Target, a Streptomycetaceae protein of peptidase inhibitor family I36: MRYRTVASYAPAAAALLVLAMPTGTAQAATGTFFYHEQPGDLERSLTNPADNTCFNLGNGGGRISNQTNRVANVYFQSNCSGGIFGFFNPGDNGTLPEYHSVRFTEFPP

Starting nanobody (VHH): QVQLVESGGGLVQAGGSLRLSCAASGFTSLILNMAWFRRAPGKEREFVAAIQVINGETFYTDSVKGRFTISRDHAKNTVSLQMNSLRPEDTAVYYCAALGRDYRRKDFDFYWGQGTRVTVSA

The two are predicted to dock like this:
């Protein structure tokens, strides 16, 4: 897949952001992000996910519930590629047919 | 009320081209993405292509890259899929889709058209 340009492979990139922002900005979200994997509609979750970090969601599809205090930026492809399919403010819910990764930010894009 | 209306499907020979169009109307809130999905006989619906409304970025499933082009008319909430070099395995019902939210609702919803049939004969 040619769009595997890789935010999740870059803990060093997150560390560089921390160094440029020496206080608080490398922290984690508080709360839980719920999603589903297909086939089987299997509920999954990320608890207190790190800010600005790409999390791969496997074969994501179905309901999303963002019960964190961060914006969840949900992507079509893994490694936070393929463009943002949707962004979920704290408390937002929705159903998306397919998604493969998420990144948590303080503000929407 | 929200409507997505596809057009442009039909029968075409392998190697040929077809252009699908999808007109979106009735949205009262933000449309974030417009996309095409397809369902081949006996298979699950799969992602084909998408365009992000805010910045115009486009995305494709691997099997259609270099052959299909998604585009959007900025003024009309219309998305098109230009399909070139068609193959029999591209035979499917093609569905237009849009991600949006009514400003009064918490949930994003994914809105679907009724589908337009594309048949590619050998």
């Amino acid at each position: 897949m040619r769009y595997r340009t890789v935010a999740s492979y870059a803990p060093a990139a997150a560390a560089l952001l921390v160094l440029a922002m020496p206080t608080g900005t490398a922290q984690a979200a508080t709360g839980t992000f719920f999603y589903h994997e297909q086939p089987g509609d299997l509920e999954r979750s990320l608890t207190n996910p790190a800010d600005n970090t790409c999390f791969n969601l496997g074969n994501g599809g179905g309901r999303i519930s963002n019960q964190t205090n961060r914006v969840a930026n949900v992507y079509f492809q893994s490694n936070c590629s393929g463009g943002i399919f949707g962004f979920f403010n704290p408390g937002d819910n929705g159903t998306l047919p397919e998604y493969h990764s998420v990144r948590f930010t303080e503000f929407p894009p | 009320q929200v409507q997505l209306v596809e057009s442009g499907g039909g029968l075409v020979q392998a190697g040929g081209s077809l252009r699908l169009s999808c007109a979106a109307s009735g949205f009262t809130s933000l449309i974030l993405n417009m996309a095409w999905f397809r369902r081949a006989p006996g298979k699950e619906r799969e992602f084909v292509a998408a365009i992000q409304v805010i910045n115009g970025e486009t995305f494709y499933t691997d099997s259609v890259k270099g052959r299909f082009t998604i585009s959007r008319d900025h003024a009309k909430n219309t998305v098109s899929l230009q399909m070139n070099s068609l193959r029999p395995e591209d035979t499917a019902v093609y569905y237009c889709a849009a991600l949006g939210r009514d400003y009064r609702r918490k949930d994003f919803d994914f809105y679907w058209g009724q589908g337009t049939r594309v048949t590619v004969s050998a």

The site centres on the target's Gly82 to Glu98 stretch of strands and loops, plus Arg63, Phe76 and Gln77. It has several phenylalanines, along with polar residues such as Asp92 and Asn93. All structures here are computer models, and the effects on binding are predicted from them rather than measured. Numbering is sequential along each chain and follows no antibody scheme. Each trial is compared with the parent sequence, meaning the best design so far.

The first trial is L99Y, in the binder's CDR3. Think of it as neutral for predicted binding. An aliphatic side chain becomes a larger aromatic one, but the nanobody has no reliable placement on the target with either, so there are no contacts to interpret. Leu99 stays.

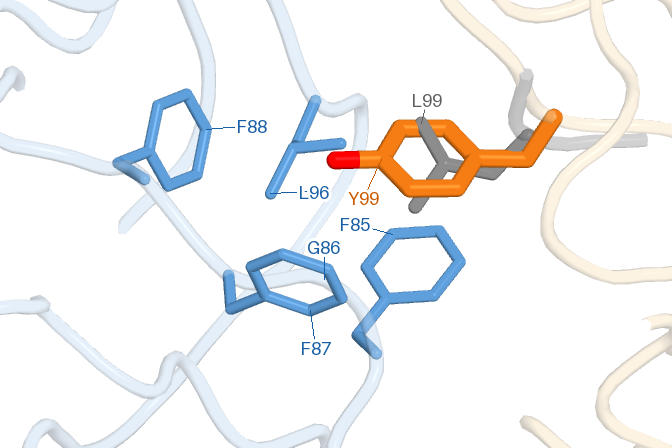
L99Y near target Phe85, Gly86, Phe87, Phe88 and Leu96, with the old side chain gray, the new one orange and target residues blue. Only one of the repeated predictions is pictured each time, with dashes for its possible hydrogen bonds; a bond that most other predictions lack is treated as absent in the text.

The sequence containing F110N, also in CDR3, is predicted to bind more loosely. Neither version docks convincingly, so it is only a guess that trading a hydrophobic ring for a small amide removes useful surface. The swap is dropped.

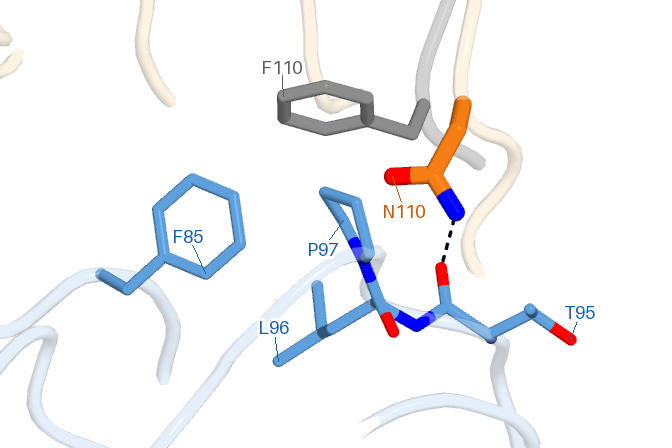
F110N beside target Phe85, Thr95, Leu96 and Pro97.

If L99I and F110V are made together, the binder is expected to bind about equally well. Both CDR3 positions stay hydrophobic while becoming beta-branched. The binding mode is still unresolved, and the parent sequence is unchanged.

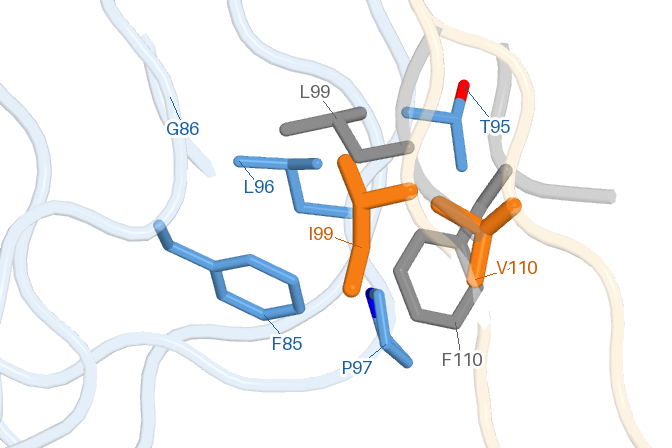
L99I and F110V with target Phe85, Gly86 and Thr95 to Pro97.

Think of D107P, in CDR3, as a downgrade to predicted binding. Proline removes a negative charge and a backbone NH while restricting the loop's shape. Any of these could matter, but there is no trustworthy complex to decide from. Asp107 stays.

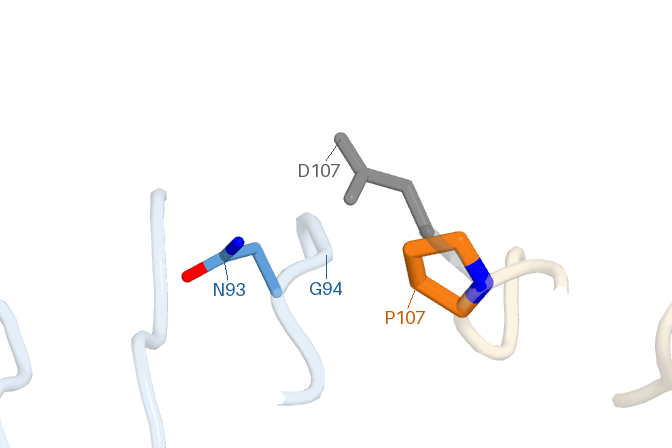
D107P near target Asn93 and Gly94.

The sequence containing D107E is predicted to bind more tightly. With aspartate the binder has no settled position, whereas now it docks, with Glu107 forming a salt bridge to target Arg63 and resting against target Asn93. The charge is the same, so the extra methylene probably gives the carboxylate the reach it needs. This becomes the parent sequence.

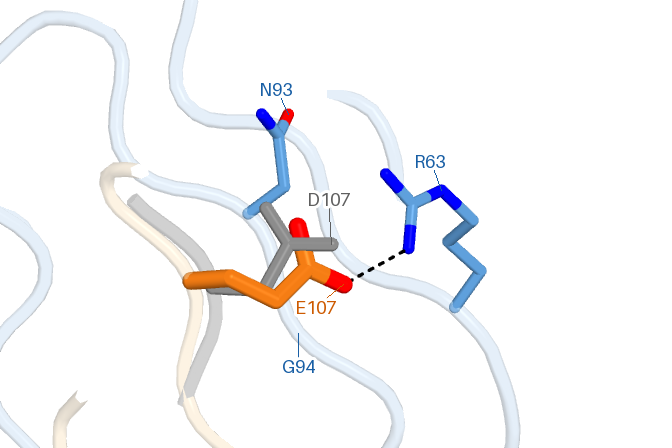
D107E with target Arg63, Asn93 and Gly94.

If F108W is made next door, the binder is expected to bind better. Phe108 lies against target Phe87, Phe88 and Asp92, with a backbone-to-backbone hydrogen bond to target Asn93. Trp108 keeps that bond and the aromatic partners, trades target Asp92 for Gly86, and adds a hydrogen bond to the backbone of target Phe87. The broader ring and its NH donor plausibly outweigh the loss of a hydrogen bond from binder Asn33 to the target Ile84 backbone. The swap is kept.

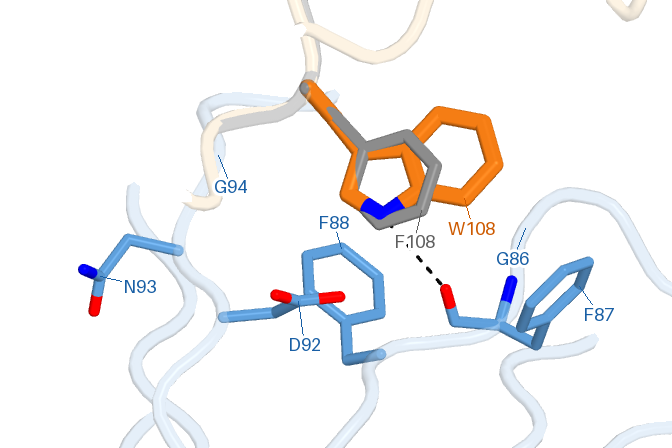
F108W among target Gly86 to Phe88 and Asp92 to Gly94.

The next trial pairs A35L in CDR1 with F110V in CDR3. Think of the pair as an upgrade to predicted binding. Ala35 has no consistent contact, while Leu35 reaches target Phe76 and Phe85. Meanwhile, Phe110's packing against target Phe85 and Pro97 gives way to a valine that only grazes target Thr95, Leu96 and Pro97. Leucine suits those aromatic rings, and valine may leave it room, but neither swap is tested alone, so the credit is shared. Both carry forward.

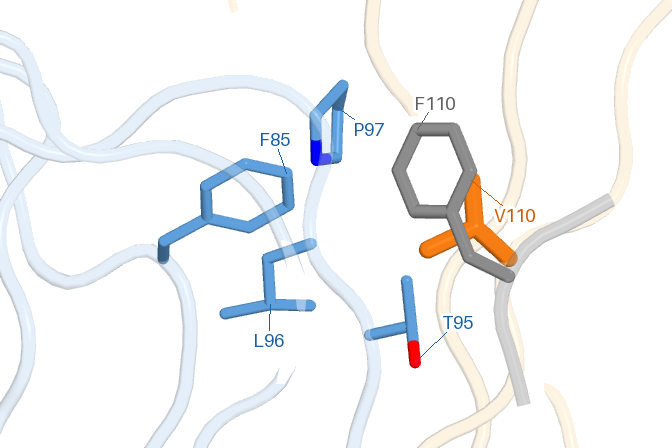
F110V beside target Phe85, Thr95, Leu96 and Pro97.

The sequence containing R101S, in CDR3, binds more loosely in the prediction. Arg101 forms a salt bridge with target Asp92, and serine, apparently too short, finds no lasting partner. Binder Lys106 also loses its packing against target Asp92, as does binder Trp108 against target Gly86. Arg101 stays.

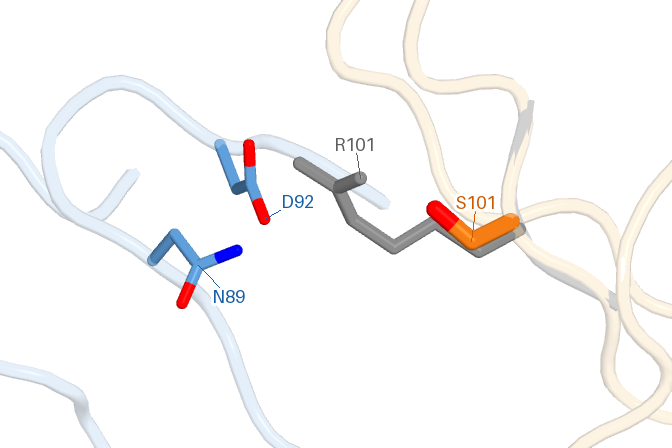
R101S near target Asn89 and Asp92.

If V110Q is made, the binder is expected to bind worse. Glutamine replaces valine's light contacts with a hydrogen bond to the target Thr95 backbone, while binder Lys106 comes away from target Gly91. Together with F110N, this suggests that an amide here does not repay the cost of shedding its water. The parent sequence keeps valine.

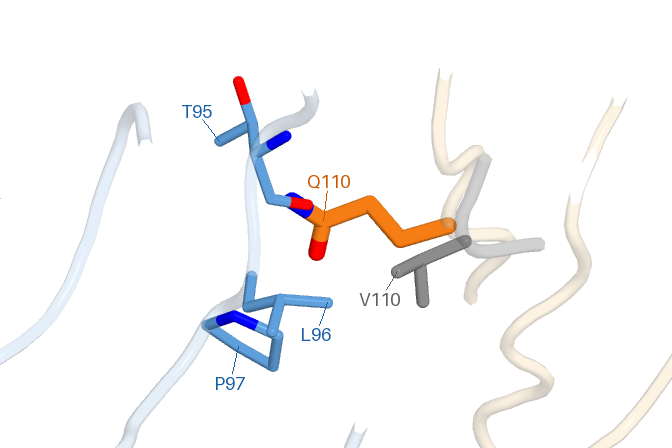
V110Q with target Thr95, Leu96 and Pro97.

Think of A50E, in CDR2, as a step down in predicted binding. Ala50 sits against target Phe76, whereas glutamate merely brushes target Gly83, Ile84 and Phe85. Binder Phe37 shifts from target Pro97 to Phe76, and binder Arg101 replaces Lys106 in packing against target Asp92. A larger, charged group is probably a poor fit beside this hydrophobic patch. Ala50 stays.

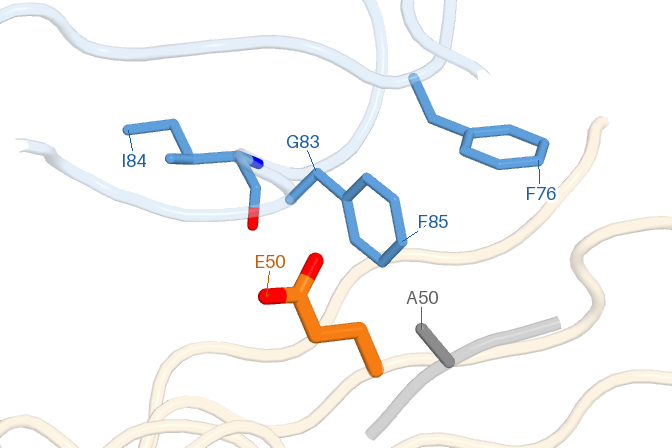
A50E with target Phe76, Gly83, Ile84 and Phe85.

The sequence containing L32F, in CDR1, is predicted to bind more tightly. Leu32 makes no regular contact, but Phe32 lies along target Ile84, Phe85, Gly86 and Phe87. Binder Asn33 also regains its hydrogen bond to the target Ile84 backbone. A flat ring likely fits well here because glycine leaves the strand's surface open between its aromatic neighbours. Phe32 joins the parent sequence.

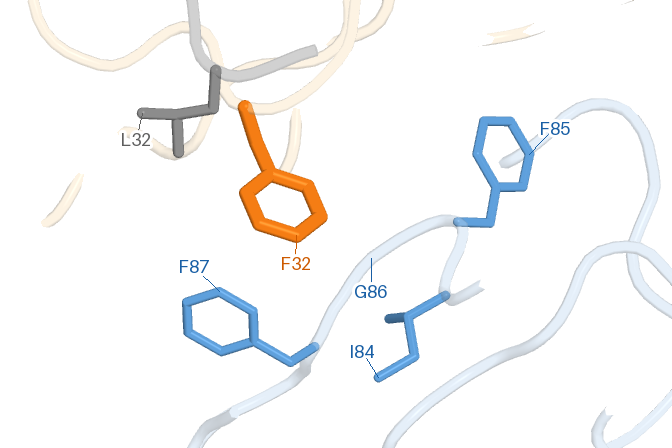
L32F alongside target Ile84 to Phe87.

If I54G is made in CDR2, the binder should bind about as well as before, according to the prediction. Neither residue steadily engages the target, which may be why deleting the side chain is tolerated, even though binder Gln52 loses its hydrogen bond to the target Ile84 backbone. The swap is not adopted.

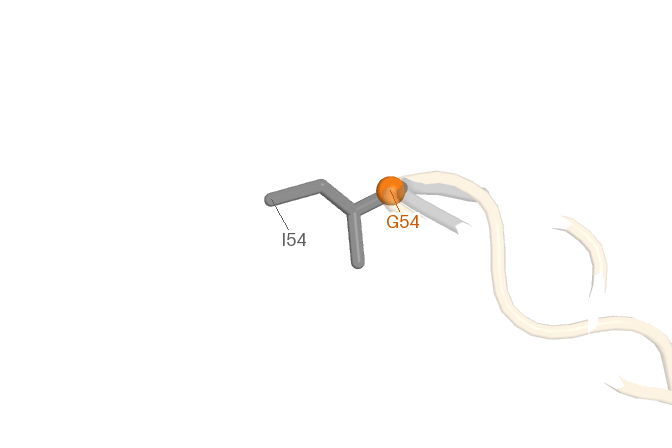
I54G, with no target residue close enough to draw.

Think of R101Y as roughly neutral for predicted binding. Arginine's salt bridge to target Asp92 becomes a hydrogen bond and packing from tyrosine. Binder Lys106 and Trp108 lose the same contacts as with R101S, and binder Gln52 loses its bond to target Ile84. The contrast with serine suggests that reaching target Asp92 matters more than carrying a positive charge. The parent sequence retains arginine.

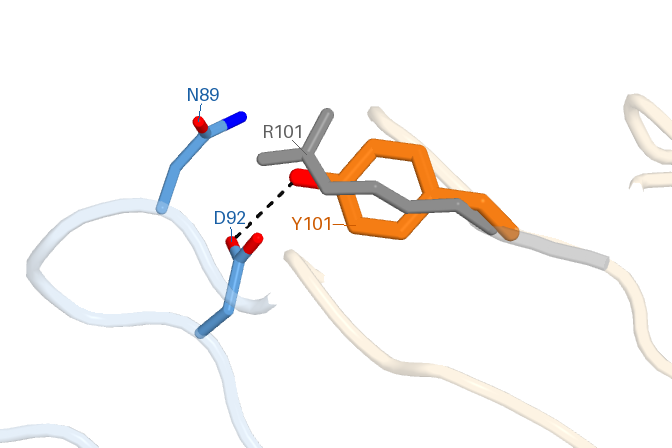
R101Y near target Asn89 and Asp92.

The sequence containing L99I, this time as a single swap, is predicted to bind with about the same tightness. Both isomers rest on target Phe85, so either shape seems adequate. Binder Trp108 picks up a hydrogen bond and packing with target Asp92, with no evident net benefit. Leu99 stays.

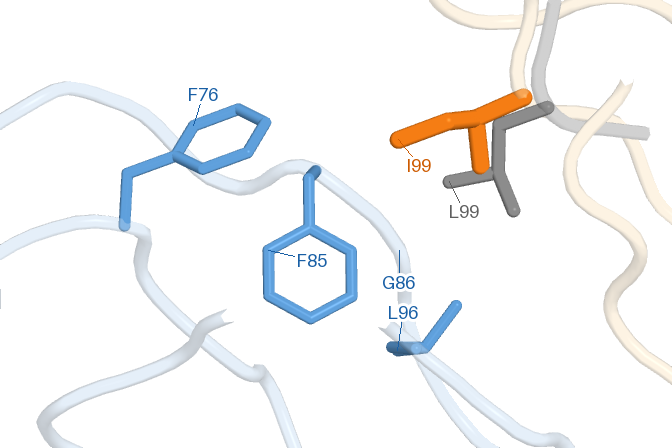
L99I with target Phe76, Phe85, Gly86 and Leu96.

If N33W is made in CDR1, the binder is expected to bind far worse. Asn33 hydrogen-bonds to the backbone of target Ile84 and Phe85. Tryptophan packs against both but keeps only the bond to Ile84. Nearby, binder Phe32 loses target Phe85 and Gly86, and binder Leu35 loses target Phe76. The bulky indole seems to make its contacts by displacing its neighbours, and the swap is discarded.

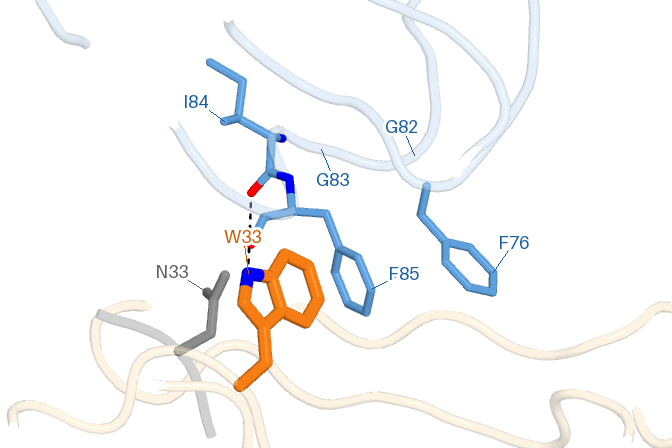
N33W with target Phe76 and Gly82 to Phe85.

Think of S29G in CDR1 plus K106R in CDR3 as a large downgrade to predicted binding. Binder position 29 has no consistent contact in either form. Lys106 lies against target Gly91 and Asp92, with a backbone-to-backbone bond to target Asn93. Arg106 keeps the Gly91 and Asn93 interactions, forms a salt bridge with target Asp92 and hydrogen-bonds to the target Pro90 backbone. These contacts do not explain the drop. Glycine might loosen CDR1, but the two swaps cannot be separated here, and neither is kept.

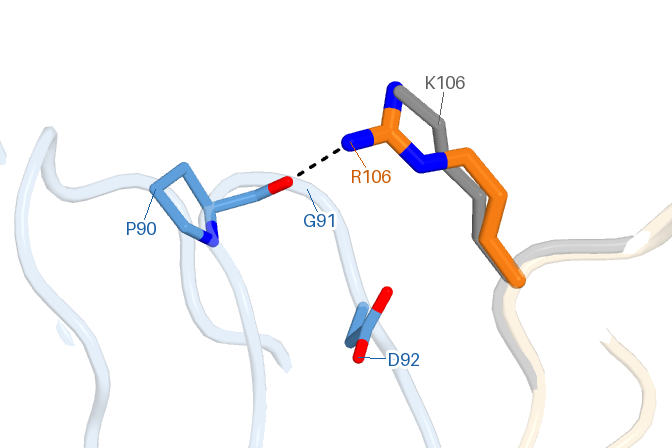
K106R beside target Pro90, Gly91 and Asp92.

The best design overall carries L32F, A35L, D107E, F108W and F110V: QVQLVESGGGLVQAGGSLRLSCAASGFTSLIFNMLWFRRAPGKEREFVAAIQVINGETFYTDSVKGRFTISRDHAKNTVSLQMNSLRPEDTAVYYCAALGRDYRRKEWDVYWGQGTRVTVSA

It has a confidently modelled interface and is predicted to bind far better than the starting nanobody.

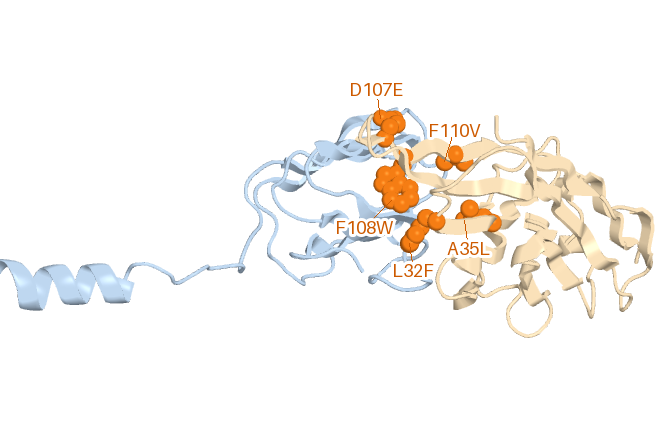
The whole final complex, with the target pale blue, the binder pale orange and side chains that differ from the start as orange spheres.

For this target, the predictions favor hydrophobic cover over its Phe76 and its Ile84 to Phe88 stretch. On the binder, that means aromatic rings at 32 and 108, leucine or isoleucine at 99, a small alanine at 50, and Leu35 paired with Val110. Binder Phe37 and Trp112 extend the cover to target Pro97, binder Phe47 to target Phe76, and binder Phe59 to target Gly82 and Gly83, though none of these is varied.

They also favor polar side chains of suitable length: glutamate at 107 for target Arg63, arginine or tyrosine at 101 for target Asp92, and a compact asparagine at 33 for the target's backbone. The backbones of binder residues 106 and 108 pair with target Asn93.

The predictions argue against tryptophan's bulk at 33, glutamate at 50, a short serine at 101, proline at 107, amides at 110, and S29G combined with K106R. A new hydrogen bond or salt bridge does not guarantee better predicted binding, so check what each swap costs the residues around it.